Student: The target is the transport protein particle 20 kDa subunit from Schizosaccharomyces pombe.

Target sequence: MTAYAAIIGTKDNPVYELEMGPINEKLDRSLNSHLNQFIVHSSLDIVDQLQWTSNAFYMKTIDQFHEMYISAYVTPSNMRFMLLHQNQSADNIKLFFQELHELYIKTLMSPFYQPNQPIRSQAFDLKVRSIARRYL

Starting binder sequence: SPEEEKQRQKGVIAALKAEAAKLAAQLREVRRKGGENAFERITRLKRALLEIAAKIVQIAAKYKIEVDLSVFDVIFQ

The predicted pose of the binder on its target:
Amino acid sequence: MTAYAAIIGTKDNPVYELEMGPINEKLDRSLNSHLNQFIVHSSLDIVDQLQWTSNAFYMKTIDQFHEMYISAYVTPSNMRFMLLHQNQSADNIKLFFQELHELYIKTLMSPFYQPNQPIRSQAFDLKVRSIARRYL
Amino acid sequence: SPEEEKQRQKGVIAALKAEAAKLAAQLREVRRKGGENAFERITRLKRALLEIAAKIVQIAAKYKIEVDLSVFDVIFQ
Repeated sequence: MTAYAAIIGTKDNPVYELEMGPINEKLDRSLNSHLNQFIVHSSLDIVDQLQWTSNAFYMKTIDQFHEMYISAYVTPSNMRFMLLHQNQSADNIKLFFQELHELYIKTLMSPFYQPNQPIRSQAFDLKVRSIARRYL
Repeated sequence: SPEEEKQRQKGVIAALKAEAAKLAAQLREVRRKGGENAFERITRLKRALLEIAAKIVQIAAKYKIEVDLSVFDVIFQ
């Protein structure tokens, strides 16, 4: 399974990123990371346009690039949860985003976290990886 | 020879980066001017840039070539 998840802050800044997939050489991982970032950021304009026509948080698949699909989930505070995936189940992706949103809200409530800053917590990372393994 | 093929592929990457630089300049101009069709033009230019980036990444990974992808940073702007 190959996937890339990102939480994008209100200034289009990455707050959290997770690459999922087979172990790659250092060069391959760096190249794929750059490409994944380019794909996801190119889709942010589409997400921002679509959120004005919908009240739903989960926007389903909003873009496609080659064999990969981009799904989005927008919070009331305009944090954008982005998932680049291999056409996983829409229901599973929705559950993934909902649990990620709950986890993000818990992080916002921590006195040690400043909103819109990178989430560097190893505990957060492990929990996101667990949610991804469950649904993706 | 493997070294000669790797060197040929570095040339292909350089040509792809030159094409990307032209598209990047066009994207910057469309953003600066704006206009009624700006969203559509931006989307098409970003897609073209993504296609070039994917080709470069594929070649670089296959032939183990280190590349500078900064020309594609225009996507973030």

Tutor: None of these binders has been made or assayed, so every structure and binding effect is a prediction.

Student: The first candidate changes binder Phe39 to Asn. The phenylalanine, in helix 2, rests against target Asp45 and Gln49. What happens?

Tutor: The edit is predicted to be harmless. Asn39 makes no lasting contact with the target, which suggests that the ring contributes little. The starting design remains the parent, the best design so far, and only an improved candidate replaces it.

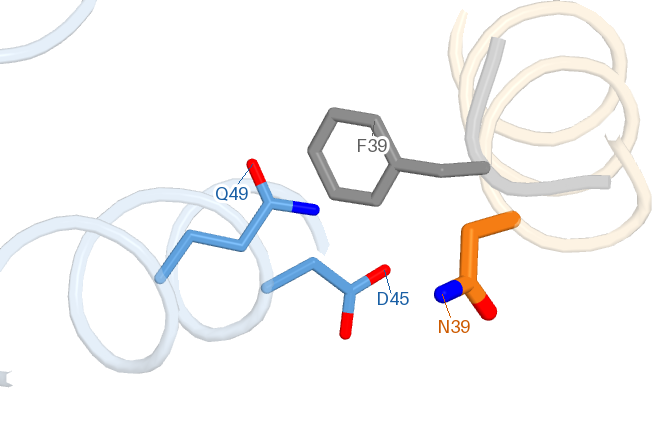
Binder Phe39 to Asn near target Asp45 and Gln49, with the old side chain gray, the new one orange and target residues blue. These views use one predicted model apiece and draw its polar contacts as dashes; only those that persist from model to model count as bonds in the text.

Student: What about Ala54 to Trp? That helix 2 alanine touches target Leu35 and Phe65.

Tutor: Computed binding stays about level, and the parent stands. Trp54 keeps both partners and reaches target Ile23 and His66, but binder Lys46, Arg47 and Glu51 each lose a packing contact. The gains and losses may cancel.

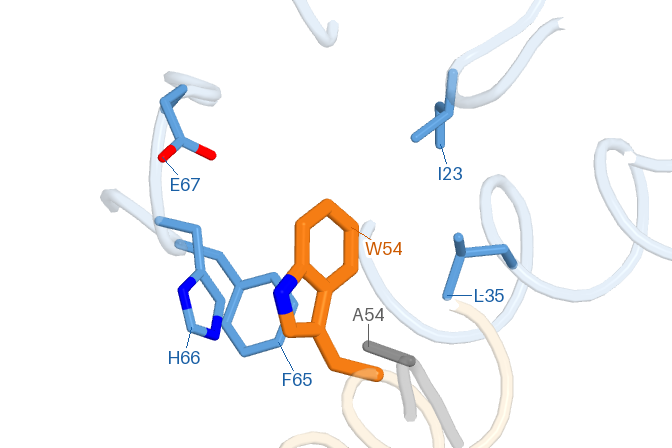
Binder Ala54 to Trp among target Ile23, Leu35, Phe65 and His66.

Student: Suppose Arg47 to Trp comes with Ile65 to Phe. Arg47, in helix 2, forms a salt bridge with target Asp63, hydrogen bonds to the target's Gln64 backbone and leans on its Phe65. Binder Ile65, in a loop, grazes target Leu27.

Tutor: The pair is expected to reduce affinity greatly and is dropped. The binder cannot be placed reliably on the target, so there are no new contacts to interpret. Losing arginine's polar interactions is a plausible cause, but the two edits cannot be separated.

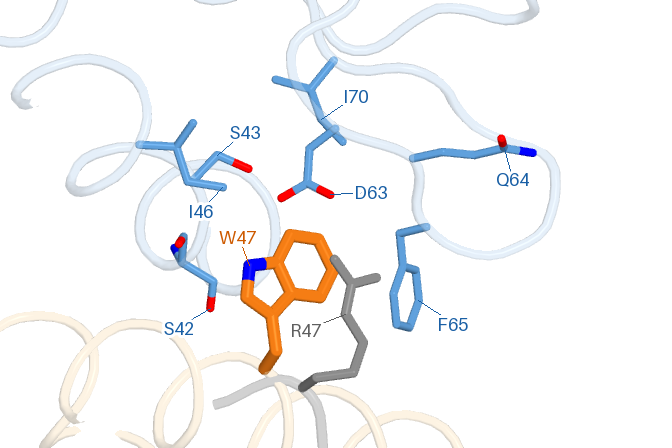
Binder Arg47 to Trp, with target residues including Asp63, Gln64 and Phe65.

Student: And Glu51 to Tyr? This helix 2 glutamate lies against target Phe65 and His66, hydrogen bonding to the histidine.

Tutor: Computed binding goes down sharply, so Glu51 stays. Tyrosine only brushes those residues and loses the hydrogen bond, while binder Arg47 comes off target Phe65. The site seems to suit a flexible hydrogen bond acceptor better than a bulky ring.

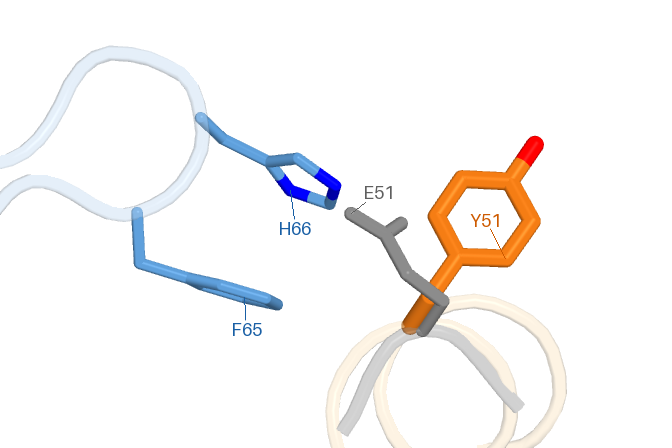
Binder Glu51 to Tyr beside target Phe65 and His66.

Student: How does Phe39 to Arg fare, replacing the ring that meets target Asp45 and Gln49?

Tutor: Expected affinity hardly moves, and the edit is left out. Arg39 touches target Gln49 and hydrogen bonds to it. With aromatic, small polar and charged residues faring alike, position 39 looks permissive.

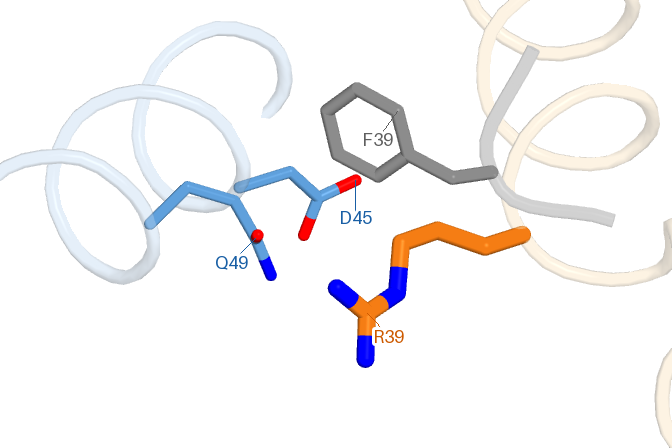
Binder Phe39 to Arg beside target Asp45 and Gln49.

Student: Binder Ala60, in helix 2, contacts target Leu31. What does Ala60 to Phe do?

Tutor: It is predicted to be very harmful, so the parent keeps alanine. The ring reaches target Leu27 as well as Leu31, but binder Arg47, Glu51 and Ala54 lose their packing against target Phe65, His66 and Leu35, respectively. Bulk here may shift how the whole helix sits.

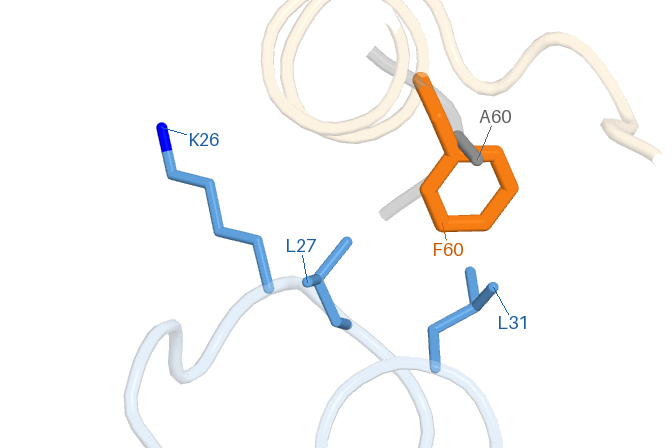
Binder Ala60 to Phe near target Lys26, Leu27 and Leu31.

Student: Its neighbor Ala61 only skims target Asp28 and Leu31. What about Ala61 to Val?

Tutor: That is expected to enhance affinity, and this candidate becomes the parent. Val61 settles against both target residues, although binder Ala60 loses touch with Leu31. The small branched side chain probably fills space that alanine leaves empty.

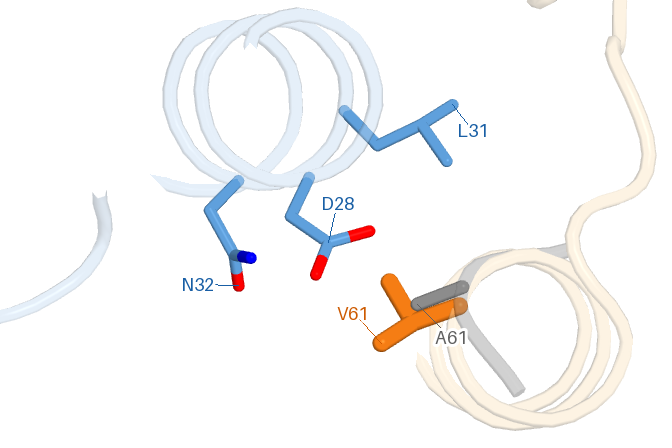
Binder Ala61 to Val near target Asp28, Leu31 and Asn32.

Student: Now take Val61 to Ile with Lys64 to Arg. Val61 meets target Asp28 and Leu31, and Lys64, in the binder's loop, forms salt bridges with target Glu25 and Asp28.

Tutor: Together they are predicted to be harmless, without improving on the parent. Arg64 preserves both bridges, while Ile61 touches target Asp28 but loses Leu31. The extra size apparently adds no useful packing in this candidate.

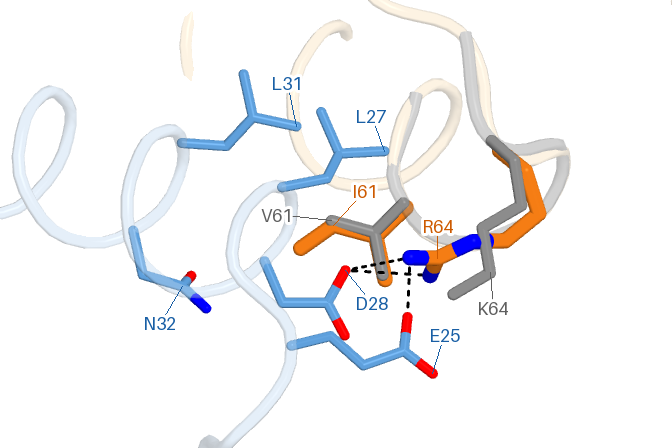
Binder Val61 to Ile and Lys64 to Arg near target Glu25, Asp28 and Leu31.

Student: What if Lys64 to Arg comes alone, at those same bridges to target Glu25 and Asp28?

Tutor: Computed binding is essentially unchanged, so the parent keeps lysine. Arginine pairs with both acidic residues, suggesting that either positive side chain serves.

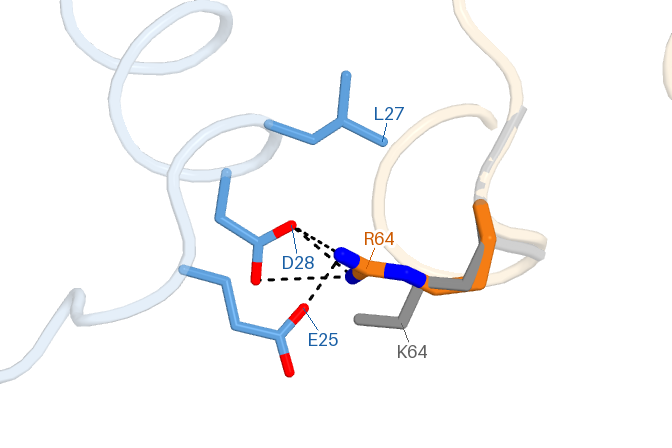
Binder Lys64 to Arg beside target Glu25, Leu27 and Asp28.

Student: And Ile65 to Met, where the binder's loop lightly touches target Leu27 and Leu31?

Tutor: The edit is predicted to be neutral and is not carried forward. Methionine makes the same faint contacts, so this position probably lies too near the rim for the swap to matter.

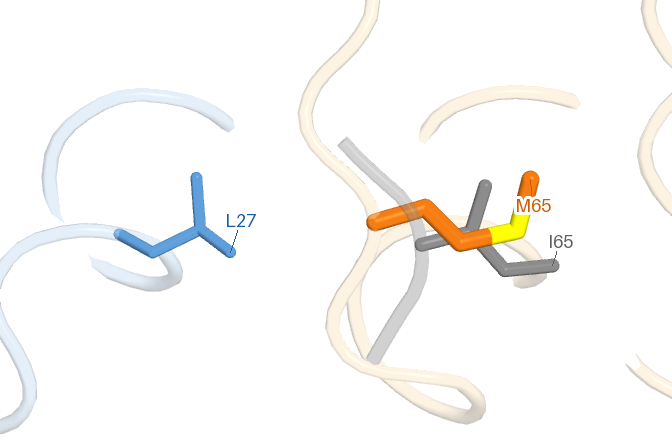
Binder Ile65 to Met beside target Leu27.

Student: Another candidate combines Lys64 to Arg with Ile75 to Phe. Lys64 bridges to target Glu25 and Asp28, while Ile75, in helix 3, sits against target Phe38, His41 and Ser42.

Tutor: Computed binding goes up, and both edits join Val61 in the new parent. Arg64 keeps the bridges. Phe75 contacts target Phe38 and Ser42 but not His41, and binder Ala53 also meets Phe38. Since Arg64 alone makes little difference, Phe75 is the likely source of the gain, perhaps by packing ring against ring, though it could depend on the arginine.

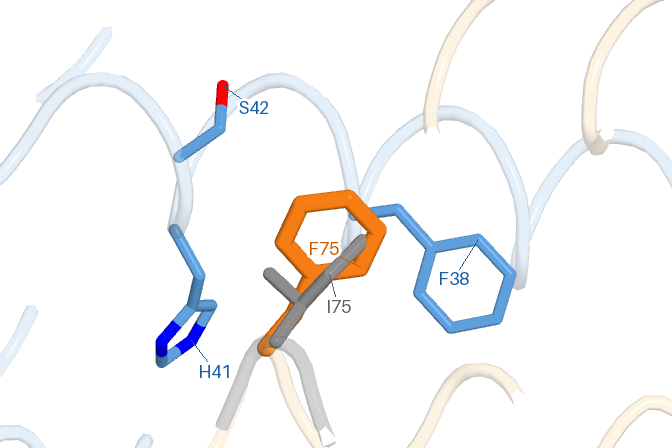
Binder Ile75 to Phe near target Phe38, His41 and Ser42.

Student: Binder Leu50, in helix 2, nestles among target Phe38, Ile39, Ser42 and Phe65. How does Leu50 to Met do?

Tutor: It is expected to reduce affinity, so leucine stays. Met50 keeps three partners but loses target Phe38, and binder Val61 parts from target Leu31. Both side chains are hydrophobic, so leucine's branched shape probably fits better.

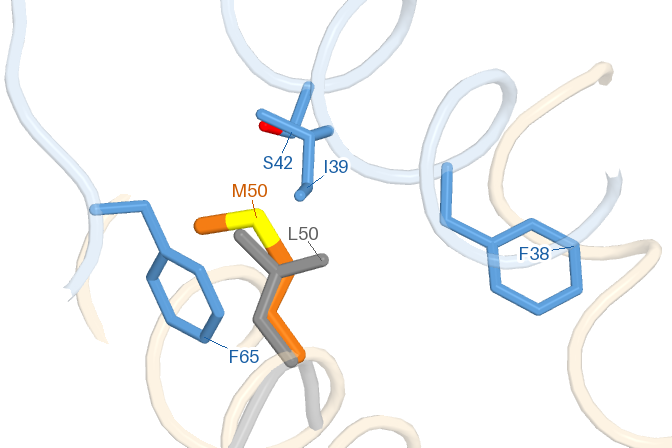
Binder Leu50 to Met among target Phe38, Ile39, Ser42 and Phe65.

Student: What about Phe76 to Leu? That helix 3 ring lies across target Gln37, Phe38 and His41.

Tutor: The swap is predicted to be harmless, and the parent stays as it is. Leu76 gives up target Gln37 but still covers Phe38 and His41, which may be all this position needs to do.

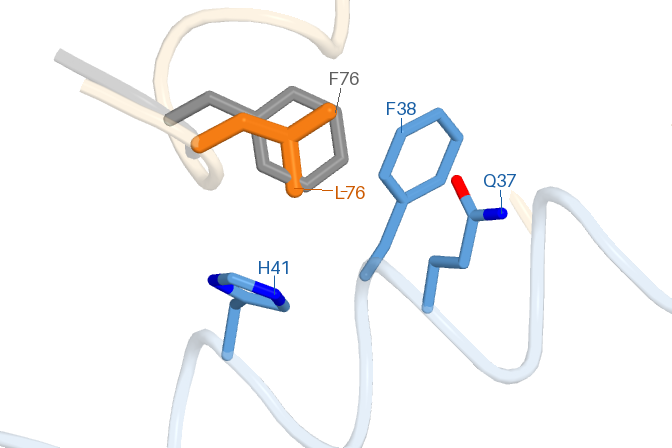
Binder Phe76 to Leu near target Gln37, Phe38 and His41.

Student: Consider Arg47 to Tyr with Leu50 to Asn. Arg47 engages target Asp63, Gln64 and Phe65, and Leu50 touches target Phe38, Ile39, Ser42 and Phe65.

Tutor: Computed binding goes far down, and neither edit is kept. Tyr47 retains only target Phe65. Asn50 hydrogen bonds to target Ser42 but loses Phe38. Removing a salt bridge and putting an amide in a greasy patch could both be costly, though their shares are unknown.

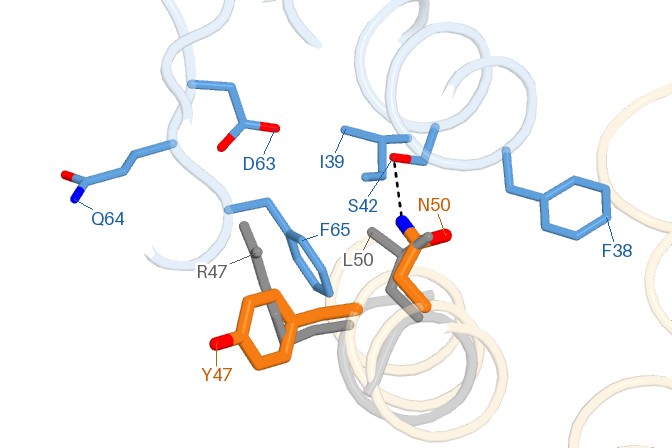
Binder Arg47 to Tyr and Leu50 to Asn near target Phe38, Ser42, Asp63 and Phe65.

Student: What if Arg47 to Tyr comes with Glu66 to Leu? Arg47 has those same three partners, and Glu66, in the binder's loop, scarcely reaches target Leu27.

Tutor: This candidate is predicted to be very harmful too, and is set aside. Leu66 remains marginal. Tyr47 hydrogen bonds to target Asp63 in place of arginine's contacts, and binder Arg31 replaces Lys46 in a salt bridge to target Asp45. Every candidate lacking Arg47 fares badly, which implicates its loss, although it is never edited alone.

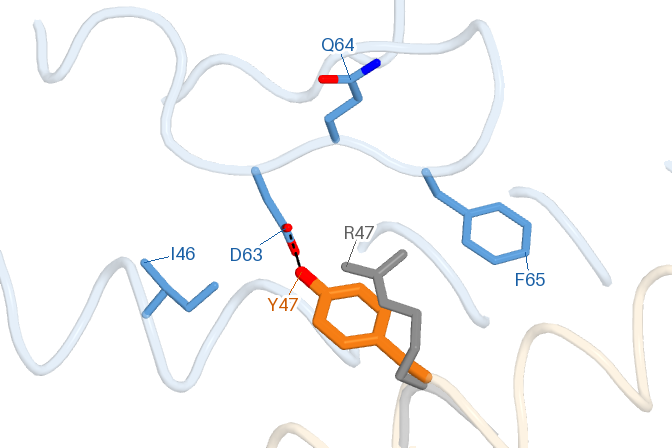
Binder Arg47 to Tyr near target Ile46, Asp63, Gln64 and Phe65.

Student: Binder Leu69, in the loop, rests on target His34 and Phe38. What follows from Leu69 to Met?

Tutor: Expected affinity is much the same, so the parent holds. Met69 keeps both contacts and adds target Leu31, while binder Arg64 loses its bridge to target Glu25, possibly an even trade.

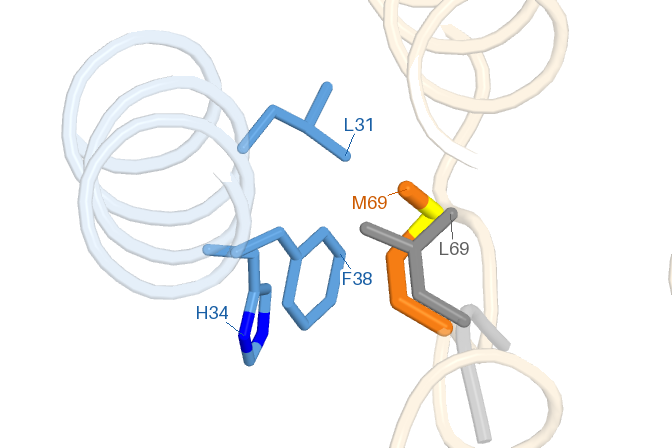
Binder Leu69 to Met near target Leu31, His34 and Phe38.

Student: And Leu50 to Tyr, in the patch formed by target Phe38, Ile39, Ser42 and Phe65?

Tutor: It is expected to reduce affinity severely and is discarded. Tyr50 gains target Leu35 but loses Phe38 and Ser42. Binder Arg47 loses its hydrogen bond to the target backbone, and binder Glu51 and Ala54 each shed a contact. The ring is probably too large to fit without displacing its neighbors.

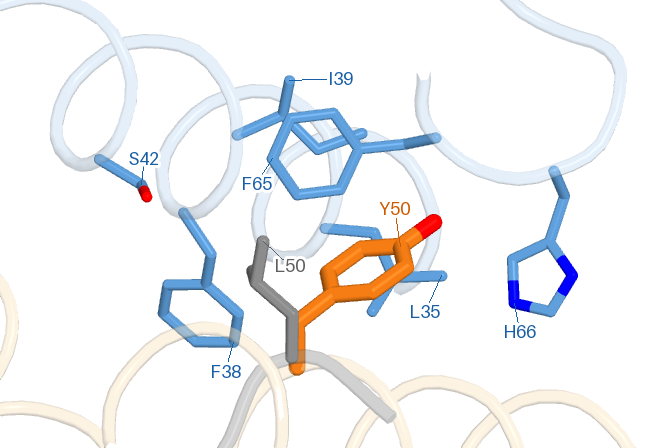
Binder Leu50 to Tyr among target Leu35, Phe38, Ile39, Ser42 and Phe65.

Student: What does Val61 to Ile do by itself, where valine touches target Asp28 and Leu31?

Tutor: It is predicted to be slightly helpful and is carried forward. Ile61 keeps both contacts, and its extra carbon may fill the space a little better. The same edit shows no gain alongside Arg64 when position 75 is isoleucine, so the benefit may depend on context.

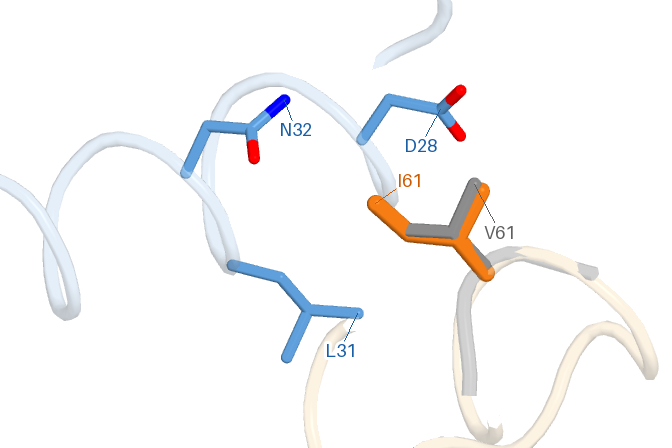
Binder Val61 to Ile near target Asp28, Leu31 and Asn32.

Student: Which design comes out best overall?

Tutor: The one carrying Ala61 to Ile, Lys64 to Arg and Ile75 to Phe. Its predicted binding is far better than the starting design's, and its interface is modelled with confidence.

Final sequence: SPEEEKQRQKGVIAALKAEAAKLAAQLREVRRKGGENAFERITRLKRALLEIAAKIVQIAIKYRIEVDLSVFDVFFQ

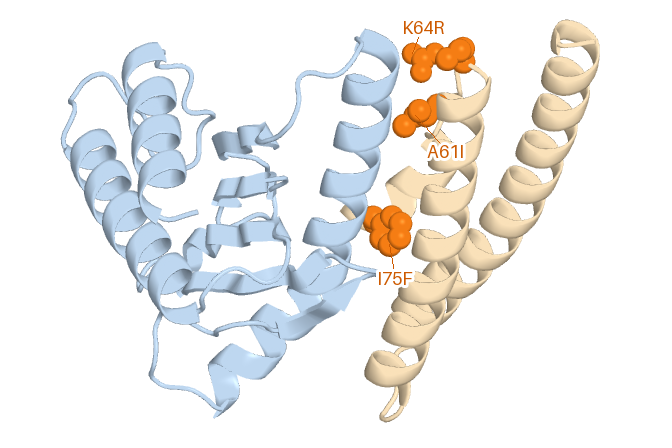
The final complex, with the target pale blue, the binder pale orange and the changed side chains Ile61, Arg64 and Phe75 as orange spheres.

Student: So what does this target want from a binder?

Tutor: The predictions favor closely fitted hydrophobic cover over target Leu31, Leu35, Phe38, Ile39 and Phe65. Binder helix 2 supplies much of it, with leucine preferred at 50 and valine or isoleucine at 61. Binder Leu69, Phe72, Phe75 and Phe76 gather around target Phe38. A ring appears useful at 75, while leucine suffices at 76.

Around that core, they favor keeping binder Arg47 by the target's Gln64 backbone and Phe65, although its bridge to Asp63 is absent from the final model. They also favor binder Glu51 for its hydrogen bond to target His66. Lysine or arginine at binder 64 pairs with target Glu25 and Asp28, and binder Lys46, never edited, pairs with target Asp45.

Binder positions 39 and 54 tolerate the substitutions tried, and 65 and 69 accept methionine. The predictions argue against methionine or tyrosine at 50, a bulky ring at 51 or 60, and probably a ring at 47. Added bulk seems to pay when it fills a gap while leaving helix 2 seated on the target.